Fitting a minibinder to a mixed polar and hydrophobic site on dihydrofolate reductase

This site on dihydrofolate reductase sets leucine, isoleucine and aromatic side chains among charged residues and exposed loop backbone. A binder has to cover the greasy surfaces while giving any polar group it buries a replacement for the water it displaces. The structures and binding effects described here all come from a model, with nothing measured at the bench.

Target sequence: MKLSIIVAMDDNYLIGKDNSLPWYLPADLAYFKKITIGKTILMGRKTHDSIGRSLPNRRNIIVSKNTKFKADNCEVVSSIDVALSLANNDNELMIVGGSSFYDQIIDKVDRLYITEVKGMFDGDAYFPEFDRTKFIELSRESHKPDEKNFYTYNFIVLQRNTY

Starting binder, a helical protein of 91 residues: SSEELVEELLDYLDELMEAGLLFMFIKLAEEERSALRKAMISLGYFIIEVGVEDAPDEVREEARKIFRKLSSEDLRVAIRVAEEVLREARQ

Backbone model:
Amino acid sequence: MKLSIIVAMDDNYLIGKDNSLPWYLPADLAYFKKITIGKTILMGRKTHDSIGRSLPNRRNIIVSKNTKFKADNCEVVSSIDVALSLANNDNELMIVGGSSFYDQIIDKVDRLYITEVKGMFDGDAYFPEFDRTKFIELSRESHKPDEKNFYTYNFIVLQRNTY
Amino acid sequence: SSEELVEELLDYLDELMEAGLLFMFIKLAEEERSALRKAMISLGYFIIEVGVEDAPDEVREEARKIFRKLSSEDLRVAIRVAEEVLREARQ
């Protein structure tokens, strides 16, 4: 099973503000759908709350330590380790947030789908520092602002170098 | 009432979508209130799944659910921003 992260961050590794994205960037929301559709996604409860619903055409797994937590059309598990066991026959497991989950899995991940949002935003959650030399950049897609997307952004795919 | 503010904002949302001004509304609204930014991001995930031009009634109904969670203060700010965007677009 391939283990992947998908994340959007600014120039200072900022990923969140008040349990939501720091920016509205519809091109990134569309990219998120494109990359995750048909796959298994794993998230914390706060990330699920920020999205506001289960995402269709994807296997939604939520990690919550609250044993009574339920969410429609989602599988709820107690930890990342339980989620990994539950999804072990899946082709790819996508970690979609939040910051504590990225911290737990960054050293194990095979692939990173990164959206670089150019700018300096205000917020309260950050992506962990990681050794980028352990990854090969598979692709980079650069985009200028337009009438619906007010920032410069790049879609980057990194693959762990297994040497 | 809070429900009256929700319905008023939904009517403006319809006008903004029809006029192609939703992006400007979102930009100005997110600068005003963190709660409006969070609401628009949640709605944005839904819009991407269904497409505005394909399912406008579904977008309106999802927006209703989201707007009902906003305070009256946040709703009044959103309404004022919507009015400003639409007023400036008119000749």

The binder's third helix supplies most of the interface, with the second helix alongside. Each candidate is made from the reference, meaning the best design so far, and compared with it. Mutations are always in the binder.

Candidate 1 changes Ile41 to Thr in the third helix, where isoleucine rests against the target's Leu21 and Tyr24. Predicted affinity falls sharply. Threonine only grazes target Ser20 and Ser50, so the smaller, more polar side chain probably gives up hydrophobic contact with little in return.

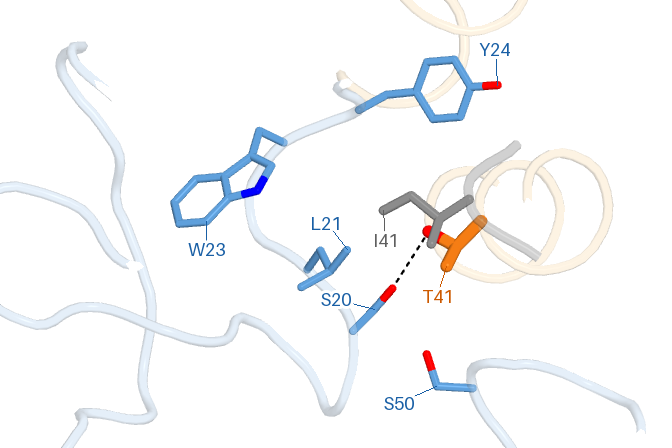
Ile41 to Thr, with the old side chain in gray, the new one in orange, and target residues including Ser20, Leu21 and Tyr24 in blue. Only one of the repeated predictions is pictured each time, with dashes for its possible hydrogen bonds; the text follows the consensus of the predictions, so the two can differ.

Candidate 2 combines Tyr45 to Ile and Glu49 to Thr, further along that helix. Tyrosine lies against target Leu29, Phe32 and Ile51, while glutamate touches Lys33 and Pro56 and forms a salt bridge with Arg58. The pair is expected to hurt. Ile45 hardly reaches the hydrophobic patch. Thr49 finds target Phe32, Leu55 and hydrogen bonds involving backbone, but these apparently cannot replace the ring and the charge pair.

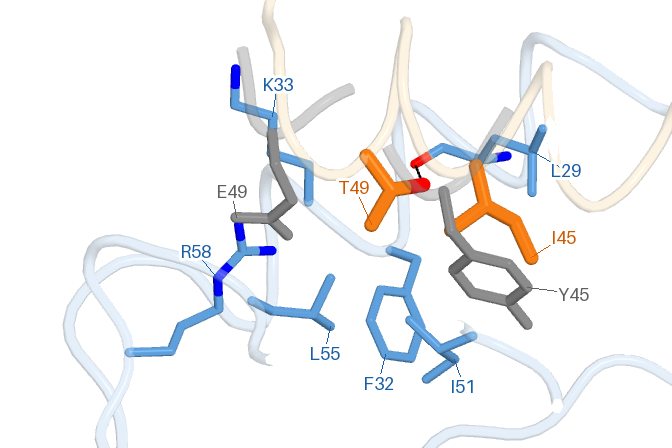
Tyr45 to Ile and Glu49 to Thr near target Leu29, Phe32 and Arg58, with the old binder overlaid on the new pose.

Candidate 3 changes Ile48 to Ala. This third-helix isoleucine contacts Leu29, Ala30 and Lys33 on a target helix. The mutation is computed to be favorable, and this becomes the reference. Alanine keeps the Leu29 contact and the hydrogen bond from its own backbone to Lys33, while binder Glu49 gains contact with target Leu55. Less bulk here may let the helix settle more comfortably.

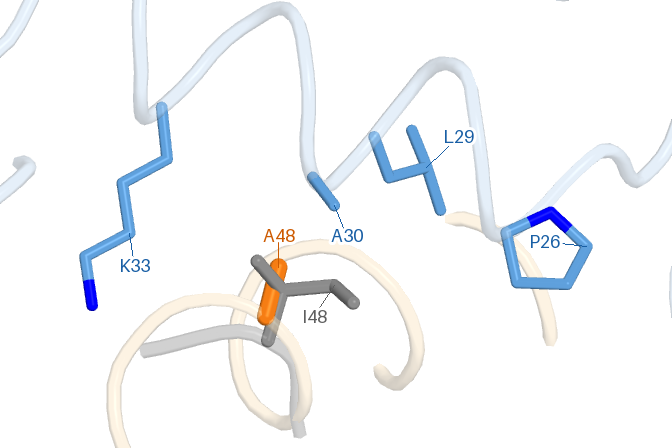
Ile48 to Ala beside target Pro26, Leu29, Ala30 and Lys33.

Candidate 4 changes Glu62 to Asp in the fourth helix, where glutamate both leans on target Arg53 and pairs with its charge. Predicted affinity is about unchanged, and the reference stays. Aspartate loses the close packing but keeps the salt bridge, suggesting that charge matters more than length here.

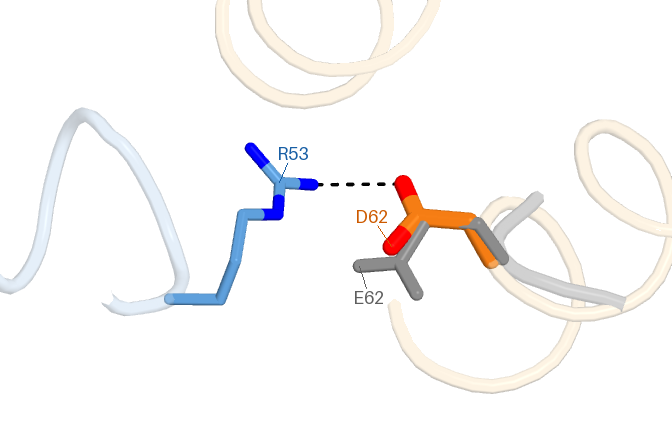
Glu62 to Asp beside target Arg53.

Candidate 5 carries Arg37 to Lys and Tyr45 to Phe. The arginine, in the third helix, touches target Lys17 and Pro22, forms a salt bridge with Asp18 and hydrogen-bonds to the Leu21 backbone. The tyrosine covers Leu29, Phe32 and Ile51. Together the mutations are computed to be unfavorable. Phenylalanine keeps those contacts and adds Leu21, whereas lysine holds only the Pro22 backbone. Losing arginine's branched set of hydrogen bond donors is a plausible cause, though the missing tyrosine hydroxyl could also matter.

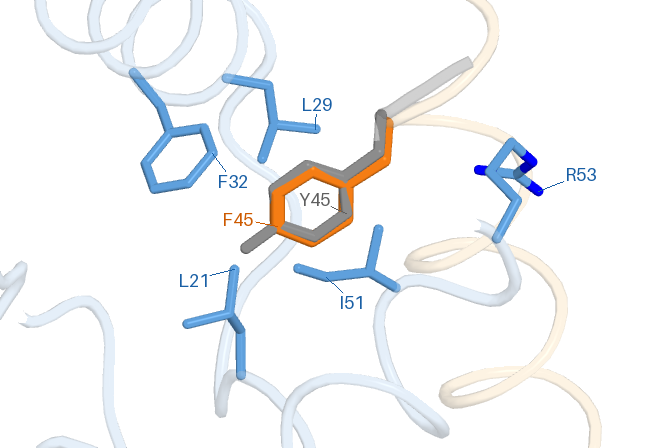
Tyr45 to Phe among target Leu21, Leu29, Phe32 and Ile51.

Candidate 6 pairs Tyr45 to Glu with Ala48 to Met. Both old residues touch target Leu29, and the tyrosine also meets Phe32 and Ile51. Predicted affinity drops steeply. The model cannot place the binder reliably, so there are no new contacts to interpret. A charge facing a hydrophobic patch and renewed bulk at position 48 are both reasonable suspects.

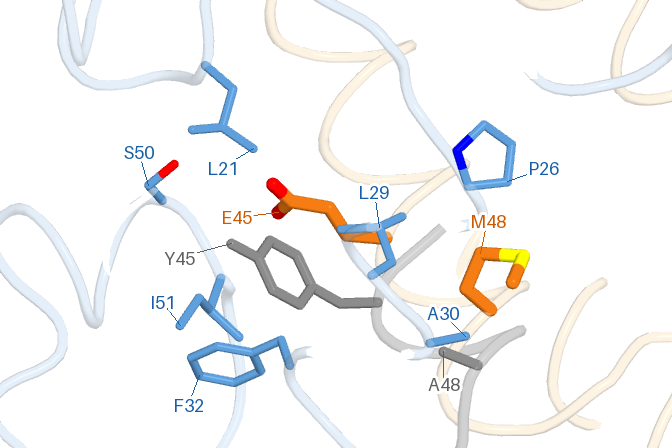
Tyr45 to Glu and Ala48 to Met, with target Leu29, Ala30, Phe32 and Ile51.

Candidate 7 alters the second helix with Phe23 to Pro and Glu30 to Asp. Phenylalanine sits against target Glu147 and Phe150, and glutamate just brushes Pro22 and Tyr151. This is expected to help, and both mutations enter the reference. Pro23 keeps the Phe150 contact, now joined by binder Met24, and Asp30 forms a salt bridge with target Lys17, although binder Arg37 loses its bridge to Asp18. The gain could come from the new charge pair, a better fit around Phe150, or both.

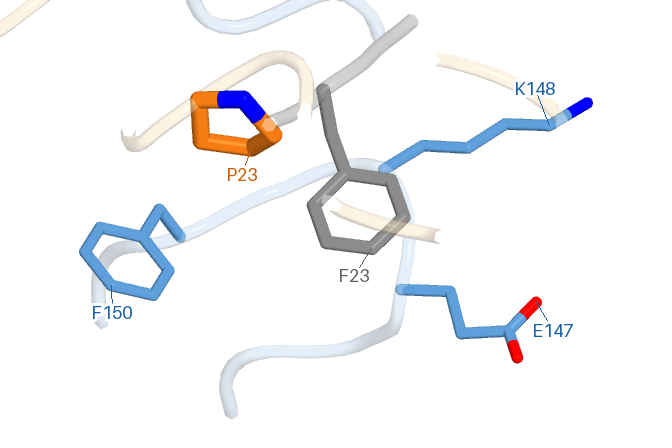
Phe23 to Pro beside target Glu147, Lys148 and Phe150.

Candidate 8 carries Ser42 to Asn and Glu49 to Leu in the third helix. Serine hydrogen-bonds to target Arg53 and the Ile51 backbone, while glutamate engages Lys33, Pro56 and Arg58. The result is computed to be strongly unfavorable. The binder shifts, leaving Asn42 in faint contact with target Asn19, Ser20 and Ser50, and Leu49 among Leu29, Phe32, Ile51 and Leu55. The added hydrophobic contact seems a poor trade for polar interactions that may hold the helix in register.

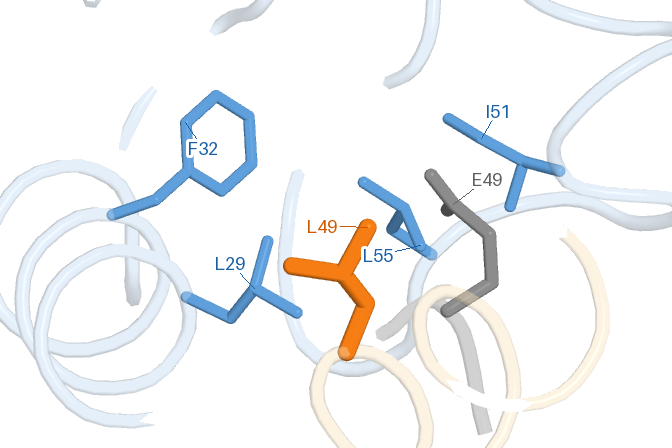
Glu49 to Leu among target Leu29, Phe32, Ile51 and Leu55, with the old binder overlaid on the new pose.

Candidate 9 applies Ile41 to Thr to the present reference, in which isoleucine touches target Leu21. Predicted affinity falls. Threonine still reaches Leu21, but the salt bridge between binder Asp30 and target Lys17 disappears. That loss, or threonine's smaller nonpolar surface, may account for the result.

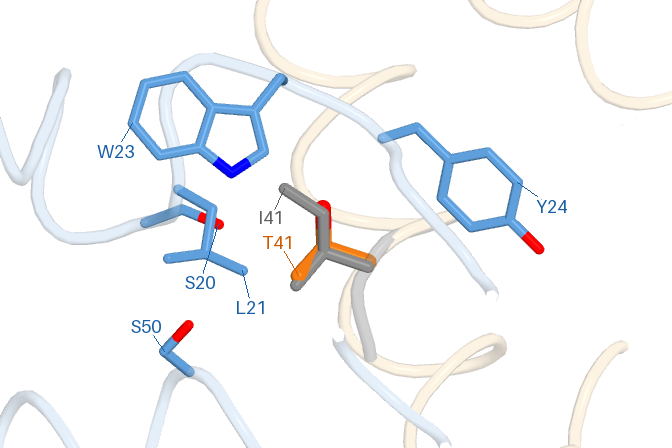
Ile41 to Thr near target Ser20, Leu21, Trp23 and Tyr24.

Candidate 10 changes Ala19 to Glu, at a first-helix position with no lasting target contact. The computed effect is roughly neutral, and alanine stays. Glutamate finds no partner on the target either, which probably explains the indifference.

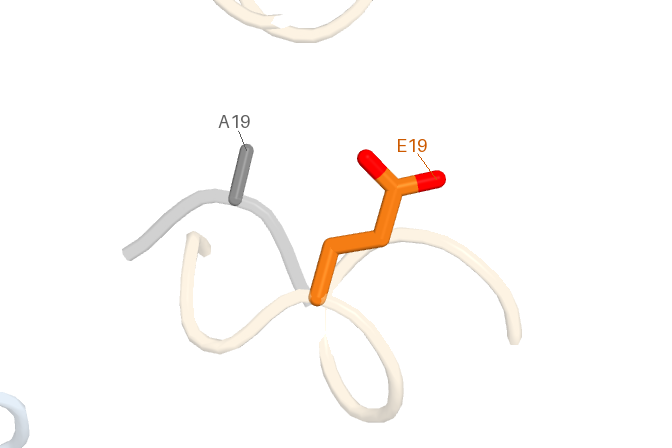
Ala19 to Glu, with no target residue near enough to draw.

Candidate 11 combines Asp30 to Glu and Arg37 to Thr. Aspartate pairs with target Lys17, while arginine lies along Lys17 and Pro22 and hydrogen-bonds to the backbone of Lys17 and Leu21. These mutations are expected to hurt. Glu30 merely skims Pro22, Thr37 has no steady partner, and binder Ser34 loses its hydrogen bond to target Asp18. The likely cost is a looser hold on this whole loop.

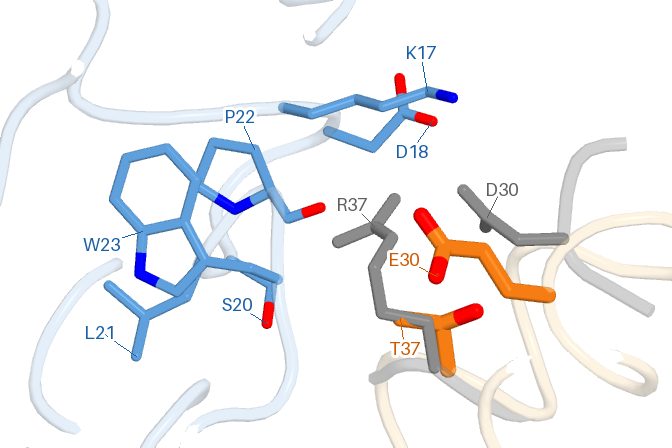
Asp30 to Glu and Arg37 to Thr by target Lys17, Asp18, Leu21 and Pro22.

Candidate 12 combines Asp30 to Met and Ile41 to Thr. Aspartate makes the salt bridge to target Lys17, and isoleucine contacts Leu21. Predicted affinity rises, and both mutations join the reference. Methionine lies against target Trp23 and Tyr24, while threonine touches Ser20 and Leu21 and now hydrogen-bonds to the Leu21 backbone. Binder Pro23 also reaches target Tyr24, and binder Lys27 meets Phe150 and Tyr151.

This design differs from candidate 9 only at position 30, so methionine makes the difference when Thr41 is present. Its flexible, nonpolar chain probably suits the aromatic surface and may seat the binder so that threonine's hydroxyl finds a partner. Whether Met30 would do better still with Ile41 is untested.

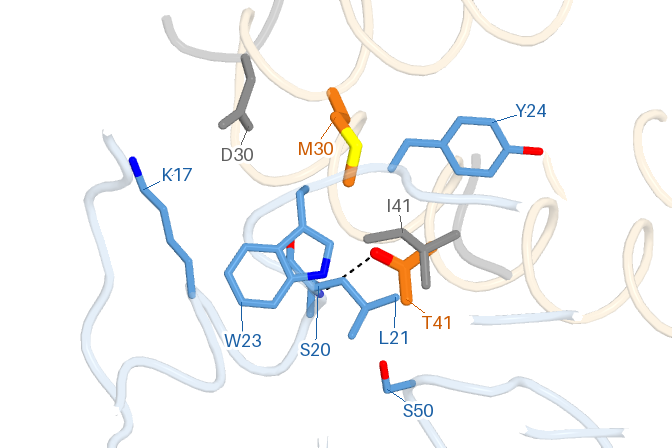
Asp30 to Met and Ile41 to Thr near target Lys17, Leu21, Trp23 and Tyr24.

Candidate 13 changes Gly44 to Tyr in the third helix, where glycine makes only glancing contact with target Tyr24 and Leu29. This is expected to hurt badly. The ring contacts target Leu21, Tyr24, Leu25, Pro26 and Leu29, and the residue hydrogen-bonds to the Leu25 backbone, but binder Tyr45 loses touch with target Phe32. The contacts alone do not explain so large a penalty, though crowding in a tight space is a possibility.

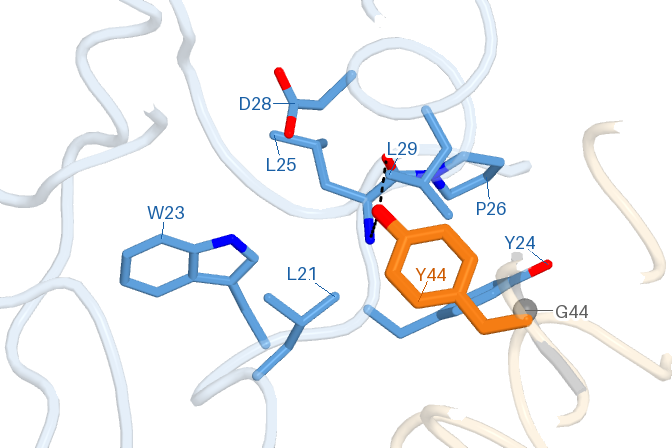
Gly44 to Tyr among target Leu21, Tyr24, Leu25, Pro26 and Leu29.

Candidate 14 carries Lys27 to Arg and Leu28 to Arg in the second helix. Lysine rests on target Phe150 and Tyr151, and leucine has no regular target partner. Predicted affinity holds about level, so the reference is retained. Arg27 keeps Phe150, Arg28 stays unengaged, and binder Arg37 loses its hydrogen bonds to the target backbone. Either long, basic side chain seems acceptable at position 27, though why the lost bonds cost so little is unclear.

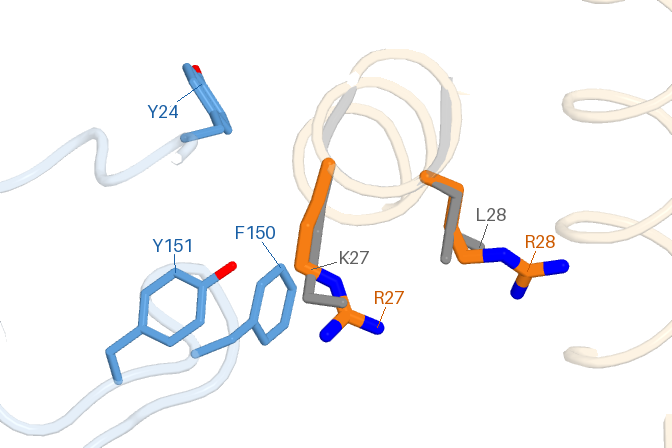
Lys27 to Arg and Leu28 to Arg, with target Tyr24, Phe150 and Tyr151.

Candidate 15 pairs Arg37 to Lys with Tyr45 to Ala. Here arginine touches target Lys17 and Ser20 and bonds to the backbone of Leu21 and Pro22, while tyrosine spans Leu21, Leu29, Phe32 and Ile51. The combination is computed to be unfavorable. Lysine keeps the Lys17 and Ser20 contacts without the hydrogen bonds, alanine reaches only Ile51, and binder Thr41 loses its bond to Leu21. Both the uncovered patch and the thinner polar network may contribute.

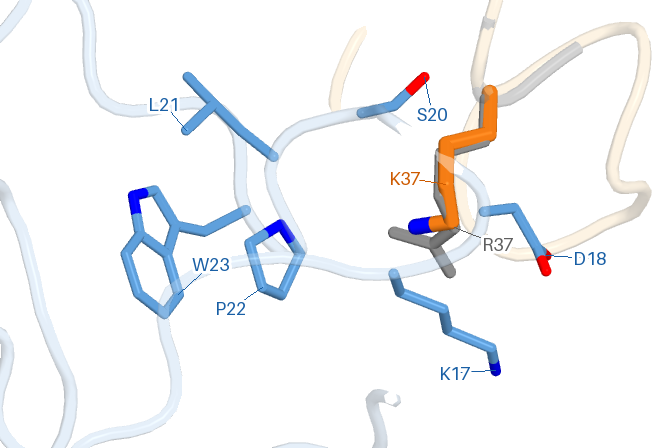
Arg37 to Lys by target Lys17, Ser20, Leu21 and Pro22.

Candidate 16 carries Pro23 to Ala and Met24 to Asp. Proline contacts target Tyr24, Lys148 and Phe150, and methionine also touches Phe150. Little change in affinity is predicted, and neither mutation is kept. Alanine preserves proline's contacts, while aspartate only brushes Glu147 and Phe150, suggesting that the methionine contact is peripheral.

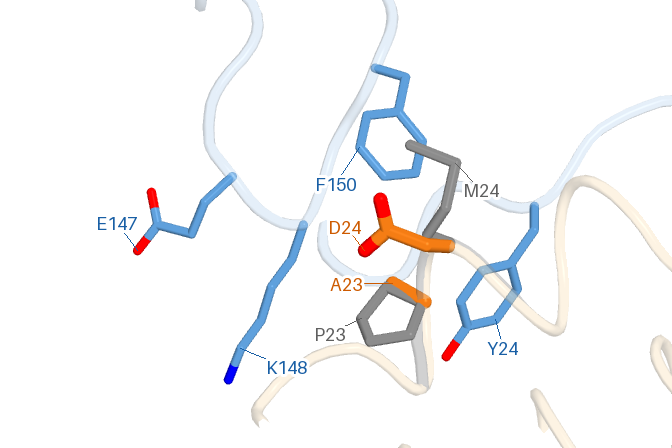
Pro23 to Ala and Met24 to Asp near target Tyr24, Glu147, Lys148 and Phe150.

Candidate 17 makes Pro23 to Ala alone, at the same spot against target Tyr24, Lys148 and Phe150. It is computed to be about neutral, and proline remains. Alanine meets the same partners, so a small side chain appears sufficient without proline's rigid ring.

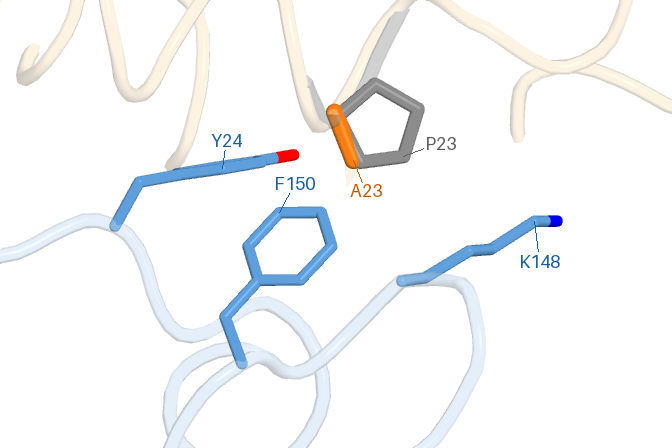
Pro23 to Ala beside target Tyr24, Lys148 and Phe150.

Candidate 18 changes Lys38 to Gln in the third helix, where lysine lightly touches target Ser20. It is expected neither to help nor to hurt, and the reference stands. Glutamine hydrogen-bonds to the target's Asp18 backbone, and binder Arg37 regains its salt bridge to that residue. These polar gains may do little more than repay the cost of displacing water.

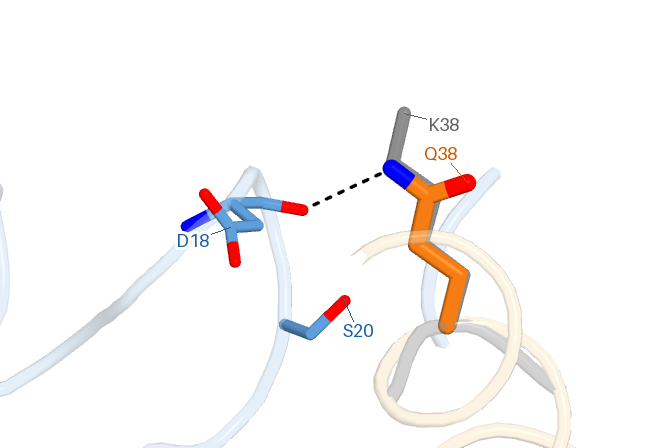
Lys38 to Gln beside target Asp18 and Ser20.

The best design overall is candidate 12, which differs from the start by Phe23 to Pro, Glu30 to Met, Ile41 to Thr and Ile48 to Ala. Its predicted binding is far better than the starting binder's, and its interface is modelled with confidence.

Final sequence: SSEELVEELLDYLDELMEAGLLPMFIKLAMEERSALRKAMTSLGYFIAEVGVEDAPDEVREEARKIFRKLSSEDLRVAIRVAEEVLREARQ

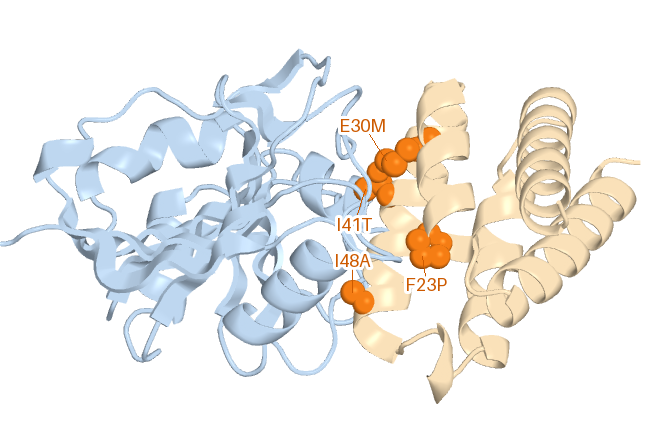
The whole final complex, with the target in pale blue, the binder in pale orange and side chains that differ from the start as orange spheres.

For this target, the predictions favor a third helix with an aromatic center and polar anchors on either side. Binder Tyr45 covers target Leu21, Leu29, Phe32 and Ile51. Around it, binder Arg37 bonds to the backbone of target Leu21 and Pro22, Ser42 bonds to Ile51 and Arg53, and Glu49 pairs with Arg58. Every candidate replacing one of these binder residues has lower predicted affinity, but each carries two mutations, so the individual shares are uncertain. On the fourth helix, either acidic residue at position 62 serves target Arg53.

The predictions also favor small residues beside that aromatic center, with glycine at binder position 44 and alanine at 48. On the second helix they favor methionine at 30 against target Trp23 and Tyr24, and accept proline or alanine at 23. Threonine at 41 is supported only alongside Met30, and isoleucine is preferred when position 30 is acidic. Positions 19, 24, 27, 28 and 38 tolerate the substitutions tried. The changes to avoid, by these predictions, are added bulk at 44 or 48, combinations that remove the ring at 45, and trading away the polar anchors, even when the replacement touches more of the target.